Biochemist: The target is a nuclear transport factor 2 family protein from a Betaproteobacteria bacterium, and the design is a 93-residue minibinder.

Target sequence: MPHSLADKQAINDLVSRYNMAMDHAQANDWADTFTGDGELNIDGKTIAKGRAALVAMVENAAKGTYRGRHWVCNALIDGEGDTARLRMYVLSFNIVEGITPRVMGEYDDKLVRVNSEWKFKQRNITFVAGKSGIVR

Starting design: KKITLKPAVSKDDGDSDYEAVKNFAYFLVFFFIYFLDDDDEEEVEKLLDELEEAIEDSEKNNDSNEKLLKKVIKLLKKFAKNNMGIDFDFKIV

Computed backbone of the complex, before any changes:
Amino acid sequence: MPHSLADKQAINDLVSRYNMAMDHAQANDWADTFTGDGELNIDGKTIAKGRAALVAMVENAAKGTYRGRHWVCNALIDGEGDTARLRMYVLSFNIVEGITPRVMGEYDDKLVRVNSEWKFKQRNITFVAGKSGIVR
Amino acid sequence: KKITLKPAVSKDDGDSDYEAVKNFAYFLVFFFIYFLDDDDEEEVEKLLDELEEAIEDSEKNNDSNEKLLKKVIKLLKKFAKNNMGIDFDFKIV
Repeated sequence: MPHSLADKQAINDLVSRYNMAMDHAQANDWADTFTGDGELNIDGKTIAKGRAALVAMVENAAKGTYRGRHWVCNALIDGEGDTARLRMYVLSFNIVEGITPRVMGEYDDKLVRVNSEWKFKQRNITFVAGKSGIVR
Repeated sequence: KKITLKPAVSKDDGDSDYEAVKNFAYFLVFFFIYFLDDDDEEEVEKLLDELEEAIEDSEKNNDSNEKLLKKVIKLLKKFAKNNMGIDFDFKIV
């Protein structure tokens, strides 16, 4: 079954909840955007898999010096039924002293609908320009 | 300066826990670059090389999760202290 307009709206809402939670260090709200076995991968390396690791990831990240906001666009949603592929661009900003573009990245995600809710099964991040991720 | 991190890993042995230690090692590289806002690409590449070597050696030697975690923590503490003067601490549950 093709994705409905409501599905596409829910996927966009999921993306907003993810970014808002990350940018405000809301670790449980952020982990809730993933399935229980969800994973975050950066430049081909898994940095967190499963709820405990996802929660810890945000709690640890909040102890860093980065203060910023993630701005996303160009949502391209493919697939049908209870699975989806989502591709997006992301631009992160450092907001410590004004507003400074920091990273251009690309998301390539696997989403699943579980109990009538869309969740990230896997988010794959490639850092394309600006501040490096895990680059080899 | 002192930063305390809380890994989501157990000292108990298990295949999923071993993968969690590897994932934490990669998170630490990302944390250093992105969340500590360090842009020394050459030093980060050296750290990543050392971490991957430690993981490979641990797999070859069938190290326990606790042993691998101790190797990872030691490497990061050394790197952070030598390059940034940061003393990392880790709270294991």

How does the binder sit?

Structural biologist: All the structures and binding outcomes here are computed, not measured. The binder's first helix lays Phe27, Phe30, Phe31, Tyr34 and Phe35 against a largely hydrophobic surface that includes target Ile47, Met57, Ala61, Tyr66 and Phe127. Its first strand runs beside the target helix bearing Asn60 and Lys63, while acidic residues in a loop and the second helix pair with target lysines and arginines.

Biochemist: The first trial is L28M, in the binder's first helix. What does Leu28 touch?

Structural biologist: It has no lasting contact with the target. Predicted binding is improved, so this becomes the working design. Met28 makes no steady contact either, and a hydrogen bond and some packing disappear elsewhere, so the contacts don't explain the gain.

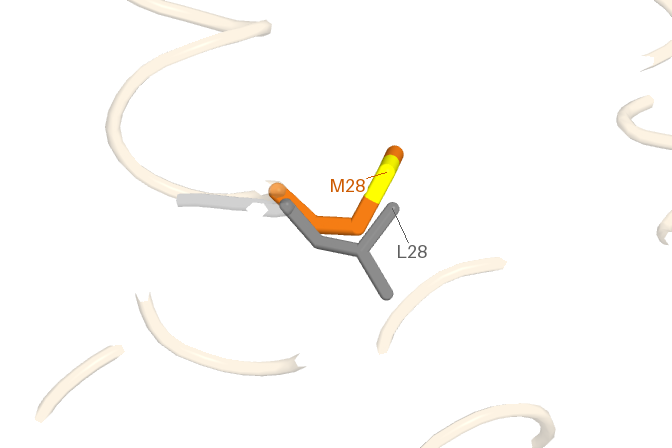
L28M, with the old side chain gray and the new one orange; target residues, blue in these close-ups, are too distant to appear here. Throughout, dashed lines are the polar contacts of just the one model drawn; only those that persist from model to model count as bonds in the text.

Biochemist: What about F27L, next door?

Structural biologist: Phe27 rests against target Ile47, Met57 and Asn60. With leucine, predicted binding is greatly reduced, and the mutation is dropped. The complex cannot be placed reliably, so I can't describe new contacts. Leucine is still hydrophobic, which suggests that the ring's size or shape matters.

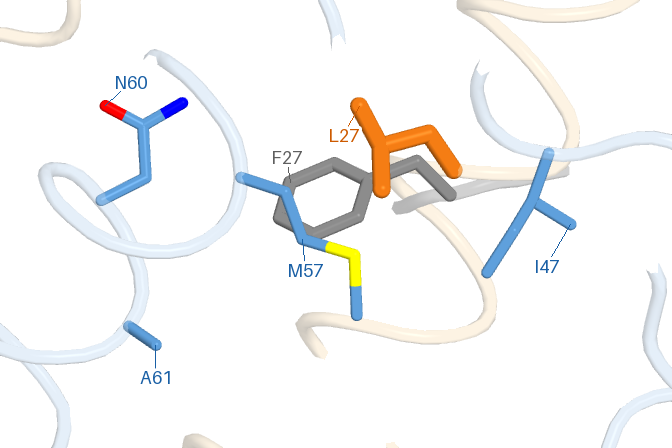
F27L beside target Ile47, Met57, Asn60 and Ala61.

Biochemist: And K1P, Y26W and F31I together?

Structural biologist: Lys1 stays off the target, Tyr26 leans on target Lys45, and Phe31 covers target Asn60, Ala61 and Gly64. Predicted binding is sharply reduced, so none is kept. Pro1 makes no contact, Trp26 still meets Lys45, and Ile31 trades Gly64 for Met57. A branched side chain may replace the flat ring poorly, but the three effects can't be separated.

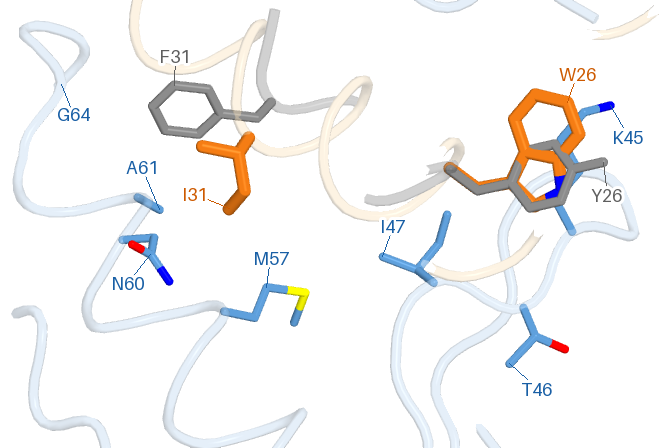
F31I and Y26W with target Lys45, Met57, Asn60, Ala61 and Gly64.

Biochemist: What does E41D do in the second helix?

Structural biologist: Glu41 hydrogen-bonds to target Ser132. Shortening it leaves predicted binding essentially unchanged, and the working design keeps glutamate. Asp41 only grazes Ser132, so that bond probably contributes little.

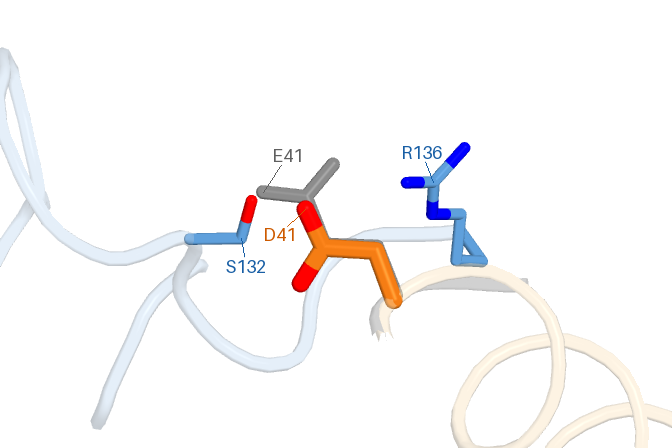
E41D near target Ser132 and Arg136.

Biochemist: D39Q removes a charge from the binder's loop. Does that matter?

Structural biologist: Asp39 just brushes target Lys131. Predicted binding is about the same, and the mutation isn't adopted. Gln39 has no steady partner, while binder Asp37 and Glu41 gain backbone-mediated hydrogen bonds to the target. So marginal a charge seems dispensable.

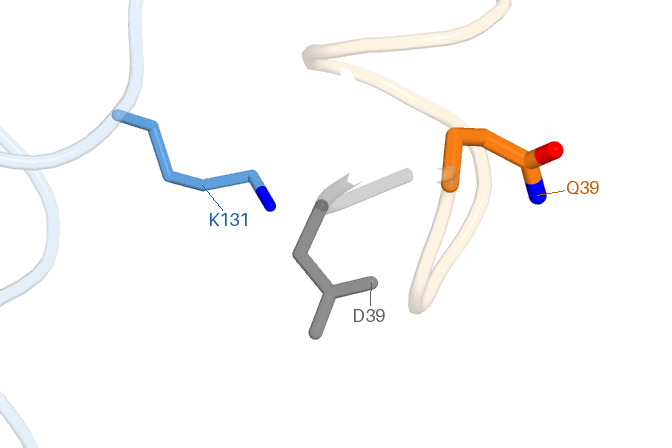
D39Q near target Lys131.

Biochemist: How does F27M fare?

Structural biologist: It replaces the ring lying on target Ile47, Met57 and Asn60. Predicted binding is strongly reduced, so Phe27 stays. Methionine reaches Ile47 and Met57 but misses Asn60. A flexible chain apparently can't supply the ring's broad, rigid surface.

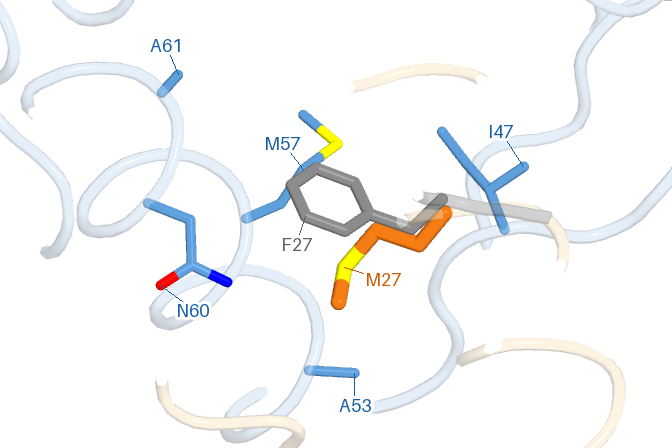
F27M among target Ile47, Ala53, Met57, Asn60 and Ala61.

Biochemist: What happens with K1I, F35W and E52D?

Structural biologist: Lys1 has no target partner. Phe35 sits on target Ala61 and Tyr66, with backbone hydrogen bonds to Thr65 and Tyr66, and Glu52 forms a salt bridge with target Lys45. The set is rejected because predicted binding is reduced. Ile1 touches nothing and Trp35 keeps the old contacts, but Asp52 loses the bridge and only skims target Arg136. The shorter acid could be responsible, as could tryptophan's bulk.

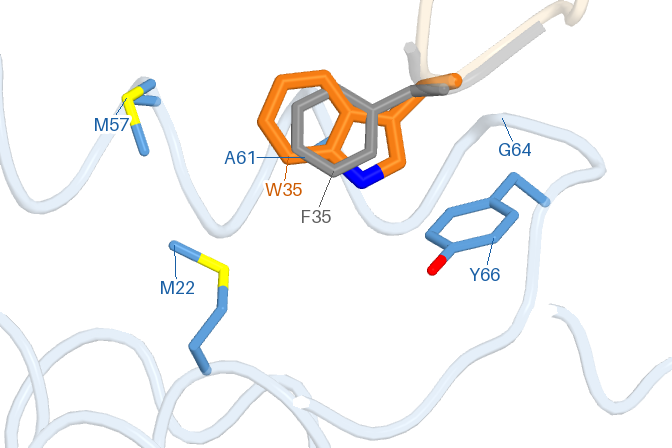
F35W with target Met22, Met57, Ala61, Gly64 and Tyr66.

Biochemist: And the combination A8P, D57E and D89E?

Structural biologist: Ala8, in the first strand, contacts target Ala52 and Ala53, while neither aspartate engages the target. Here predicted binding is improved, and all three join the working design. Pro8 lies on Ala53 and Ala56, and the glutamates remain off the interface. Proline may suit that small nonpolar patch and stiffen the binder's backbone, though this trial doesn't isolate it.

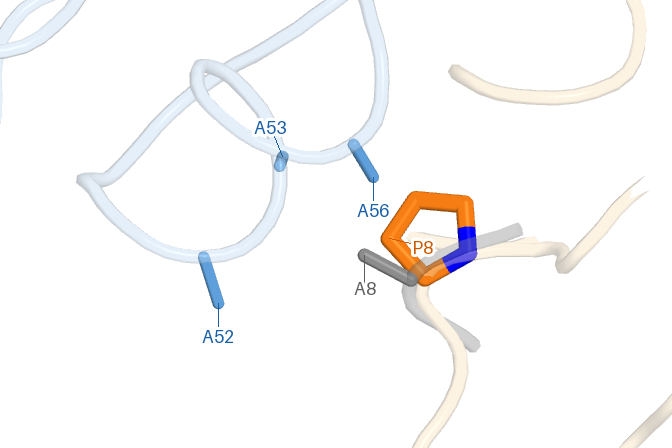
A8P against target Ala52, Ala53 and Ala56.

Biochemist: What comes of I33D, E56D and F88L?

Structural biologist: Only Ile33 touches the target, at Ser132. Predicted binding is effectively unchanged, so the set is left behind. Asp33 nestles against target Ser132 and Gly133 and hydrogen-bonds to their backbone, while the other two still make no contact. The loop's available backbone groups may let it accommodate a polar neighbor.

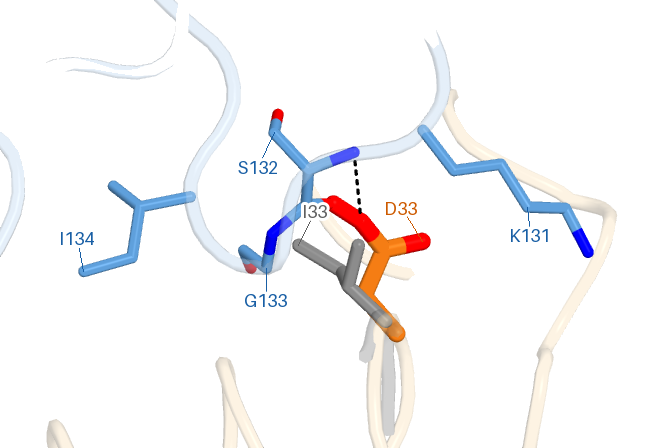
I33D beside target Lys131, Ser132, Gly133 and Ile134.

Biochemist: F27R introduces a positive charge. What follows?

Structural biologist: Again the starting point is Phe27 on target Ile47, Met57 and Asn60. Arginine gives reduced predicted binding and is discarded. It lies along Ile47 and Met57 and hydrogen-bonds to the Ile47 backbone, but misses Asn60, and the binder's first strand loses several contacts. The new bond may partly offset the missing ring, since the penalty is smaller than with leucine or methionine.

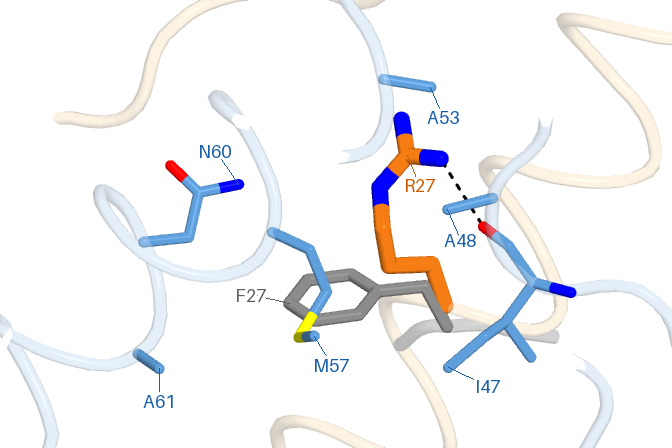
F27R with target Ile47, Ala48, Met57 and Asn60.

Biochemist: What about L5F, Y34F and L36A?

Structural biologist: Leu5 lies against target Asn60 and Lys63, and Leu36 against target Gly64. Tyr34 hydrogen-bonds to target His70 and Ser92 and fits against His70, Arg102, Val103 and Phe127. Predicted binding is reduced by a wide margin, and nothing carries forward. Phe5 keeps its partners, and Ala36 scarcely reaches target Thr65. Phe34 meets target Tyr66 but leaves His70 and Phe127, and cannot make either side-chain hydrogen bond. I suspect the missing hydroxyl, although the other mutations may contribute.

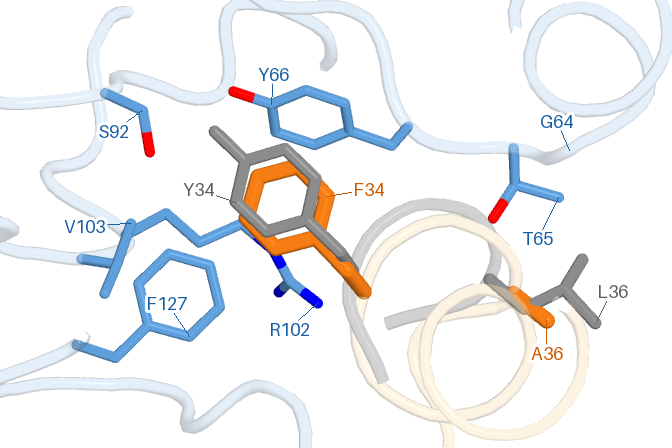
Y34F and L36A with target Gly64, Thr65, Tyr66, Ser92, Arg102 and Phe127.

Biochemist: And F27A?

Structural biologist: That swaps the ring spanning target Ile47, Met57 and Asn60 for a methyl group. Predicted binding is heavily reduced, and the working design retains Phe27. Alanine touches only Ile47, probably leaving a gap. Every replacement tried here points to a preference for a large, flat hydrophobic side chain.

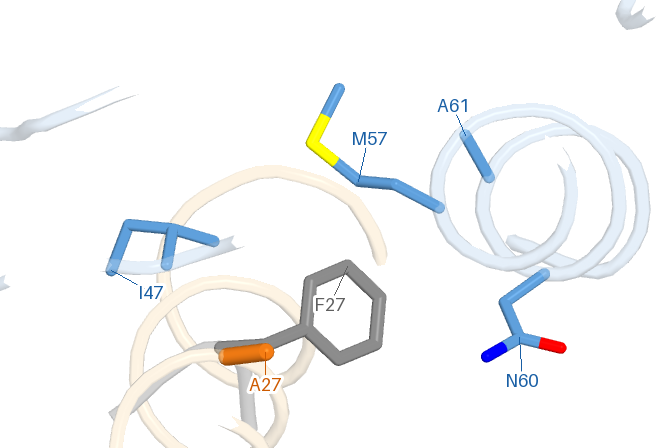
F27A facing target Ile47, Met57, Asn60 and Ala61.

Biochemist: How do P7A, F35Y and E43K fare?

Structural biologist: Pro7 and Glu43 have no steady target contacts. Phe35 rests on target Ala61 and Tyr66 and pairs with the backbone of Thr65 and Tyr66. With this trio, predicted binding is improved, and it enters the working design. Tyr35 preserves those contacts, and Ala7 and Lys43 make none. Elsewhere, binder Lys6 gains a salt bridge to target Glu59, and binder Ile3 reaches target Lys63. Ala7 might let the strand settle differently, but no single mutation can take the credit.

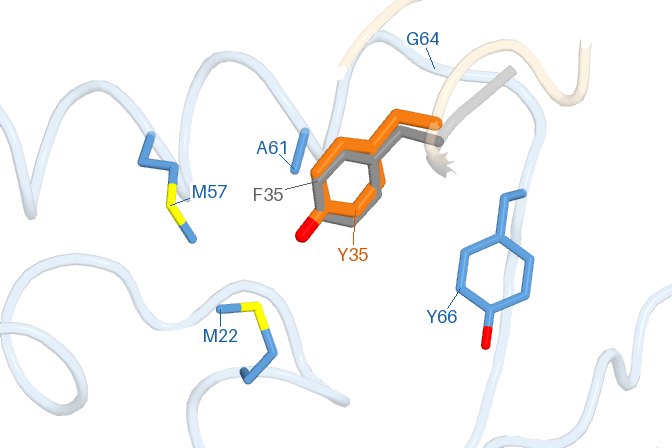
F35Y with target Met22, Met57, Ala61, Gly64 and Tyr66.

Biochemist: What do P8V, I33E and D49E do?

Structural biologist: Pro8 covers target Ala53 and Ala56, Ile33 touches target Lys131, Ser132 and Val135, and Asp49 pairs with target Arg136. Predicted binding is reduced, so all three are set aside. Val8 shifts to Ala52 and Ala53. Glu33 keeps Ser132 and makes a backbone hydrogen bond to Lys131 but leaves Val135, and Glu49 loses the salt bridge. A looser hold on the target's tail could explain it, as could losing proline.

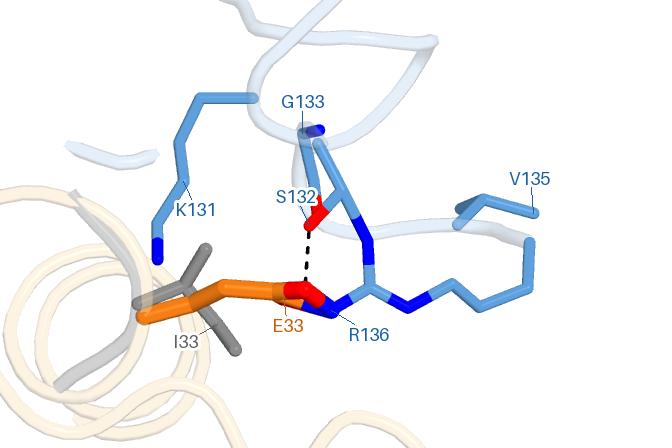
I33E near target Lys131, Ser132, Gly133, Val135 and Arg136.

Biochemist: And F30L, I33H and E41V?

Structural biologist: Phe30 contacts target Ile42, Ile47, Phe127 and Gly133. Ile33 meets target Lys131, Ser132 and Val135, and Glu41 shares the latter two. Predicted binding comes out roughly unchanged, and the working design stands. Leu30 retains Ile42 and Phe127, His33 makes backbone-mediated hydrogen bonds with target Arg102 and Gly133, and Val41 loses contact. Position 30 seems more forgiving than 27, unless histidine masks a loss.

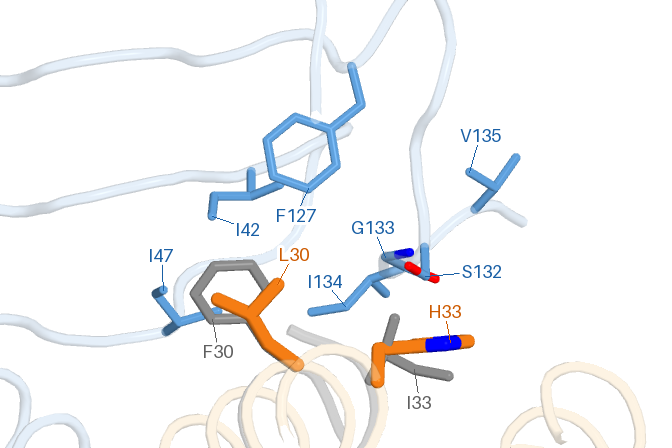
F30L and I33H with target Ile42, Ile47, Phe127, Ser132, Gly133 and Val135.

Biochemist: What does V44I do in the second helix?

Structural biologist: Val44 is only just within reach of target Val135. Predicted binding is unchanged to any clear degree, so valine stays. Ile44 finds no steady contact despite its extra carbon, suggesting a peripheral position.

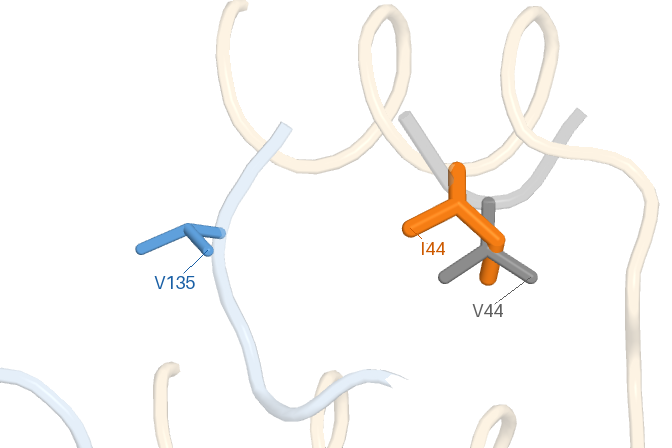
V44I near target Val135.

Biochemist: What about P8A, E41D and L75I?

Structural biologist: Pro8 sits on target Ala53 and Ala56, Glu41 engages target Ser132 and Val135, and Leu75, in the third helix, is off the interface. The result is reduced predicted binding, and the set is not kept. Ala8 returns to Ala52 and Ala53, while Asp41 and Ile75 make no contact. E41D alone was neutral in an earlier working design, so losing proline is a plausible cause, though L75I could disturb the binder's own packing.

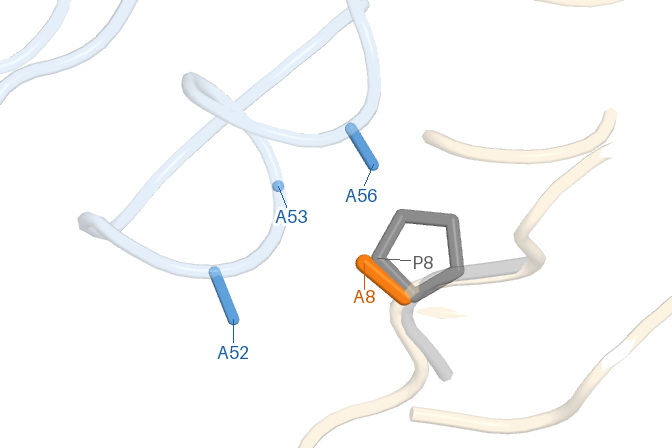
P8A against target Ala52, Ala53 and Ala56.

Biochemist: And Y26N, V44A and L48V?

Structural biologist: Tyr26 leans on target Lys45, Val44 grazes target Val135, and Leu48 contacts target Val135 and Arg136. These smaller side chains leave predicted binding about unchanged and aren't adopted. Asn26 keeps Lys45 and hydrogen-bonds to the backbone of target Thr46, Ala44 still grazes Val135, and Val48 holds only Val135. Bulk appears optional at these edges, though the new bond may compensate.

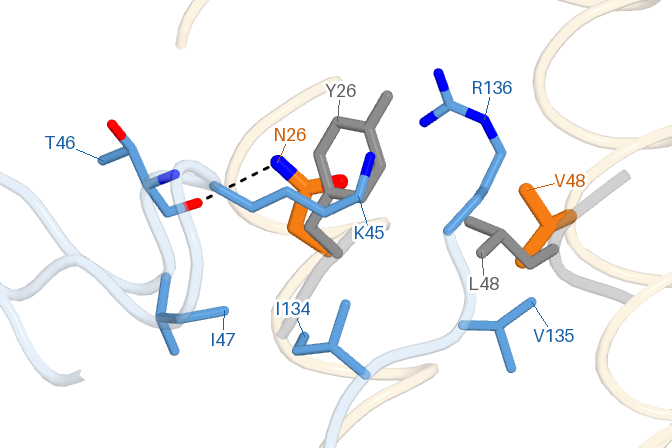
Y26N and L48V with target Lys45, Thr46, Val135 and Arg136.

Biochemist: Which design is best overall?

Structural biologist: The working design carrying P7A, A8P, L28M, F35Y, E43K, D57E and D89E. Its predicted binding is greatly improved over the start, and its interface is modelled with confidence.

Final design: KKITLKAPVSKDDGDSDYEAVKNFAYFMVFFFIYYLDDDDEEKVEKLLDELEEAIEESEKNNDSNEKLLKKVIKLLKKFAKNNMGIDFEFKIV

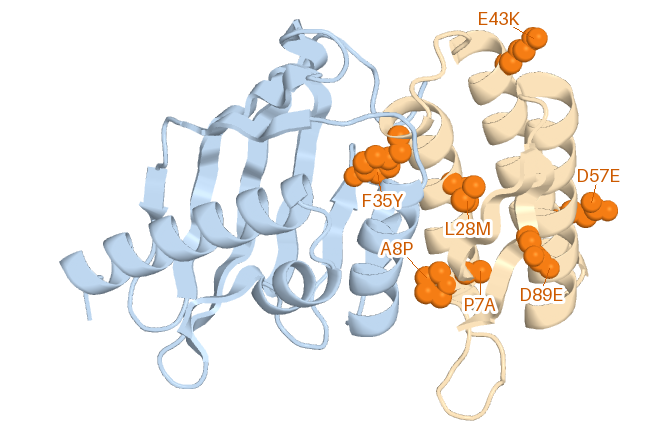
The final complex, with the target pale blue, the binder pale orange and side chains that differ from the start as orange spheres.

Biochemist: So what does this target want from a binder?

Structural biologist: The predictions favor an aromatic helix face, most clearly phenylalanine at binder position 27, spanning target Ile47, Met57 and Asn60. With less certainty, because mutations came in groups, they favor Phe31 over target Ala61 and Gly64, Tyr34 with its hydroxyl at target Ser92, and tyrosine or phenylalanine at 35 against target Tyr66. Position 30 stays hydrophobic beside target Ile42 and Phe127, with leucine apparently tolerated.

Around that core, the best design places Pro8 on target Ala53 and Ala56, and pairs binder Lys6, Asp37, Asp49 and Glu52 with target Glu59, Lys131, Arg136 and Lys45, respectively. Binder positions 26, 33, 39, 41, 44 and 48 look more permissive. The predictions argue against giving up the ring at 27, and advise caution about removing Pro8 or the Tyr34 hydroxyl, or changing the length of the acids at 49 and 52.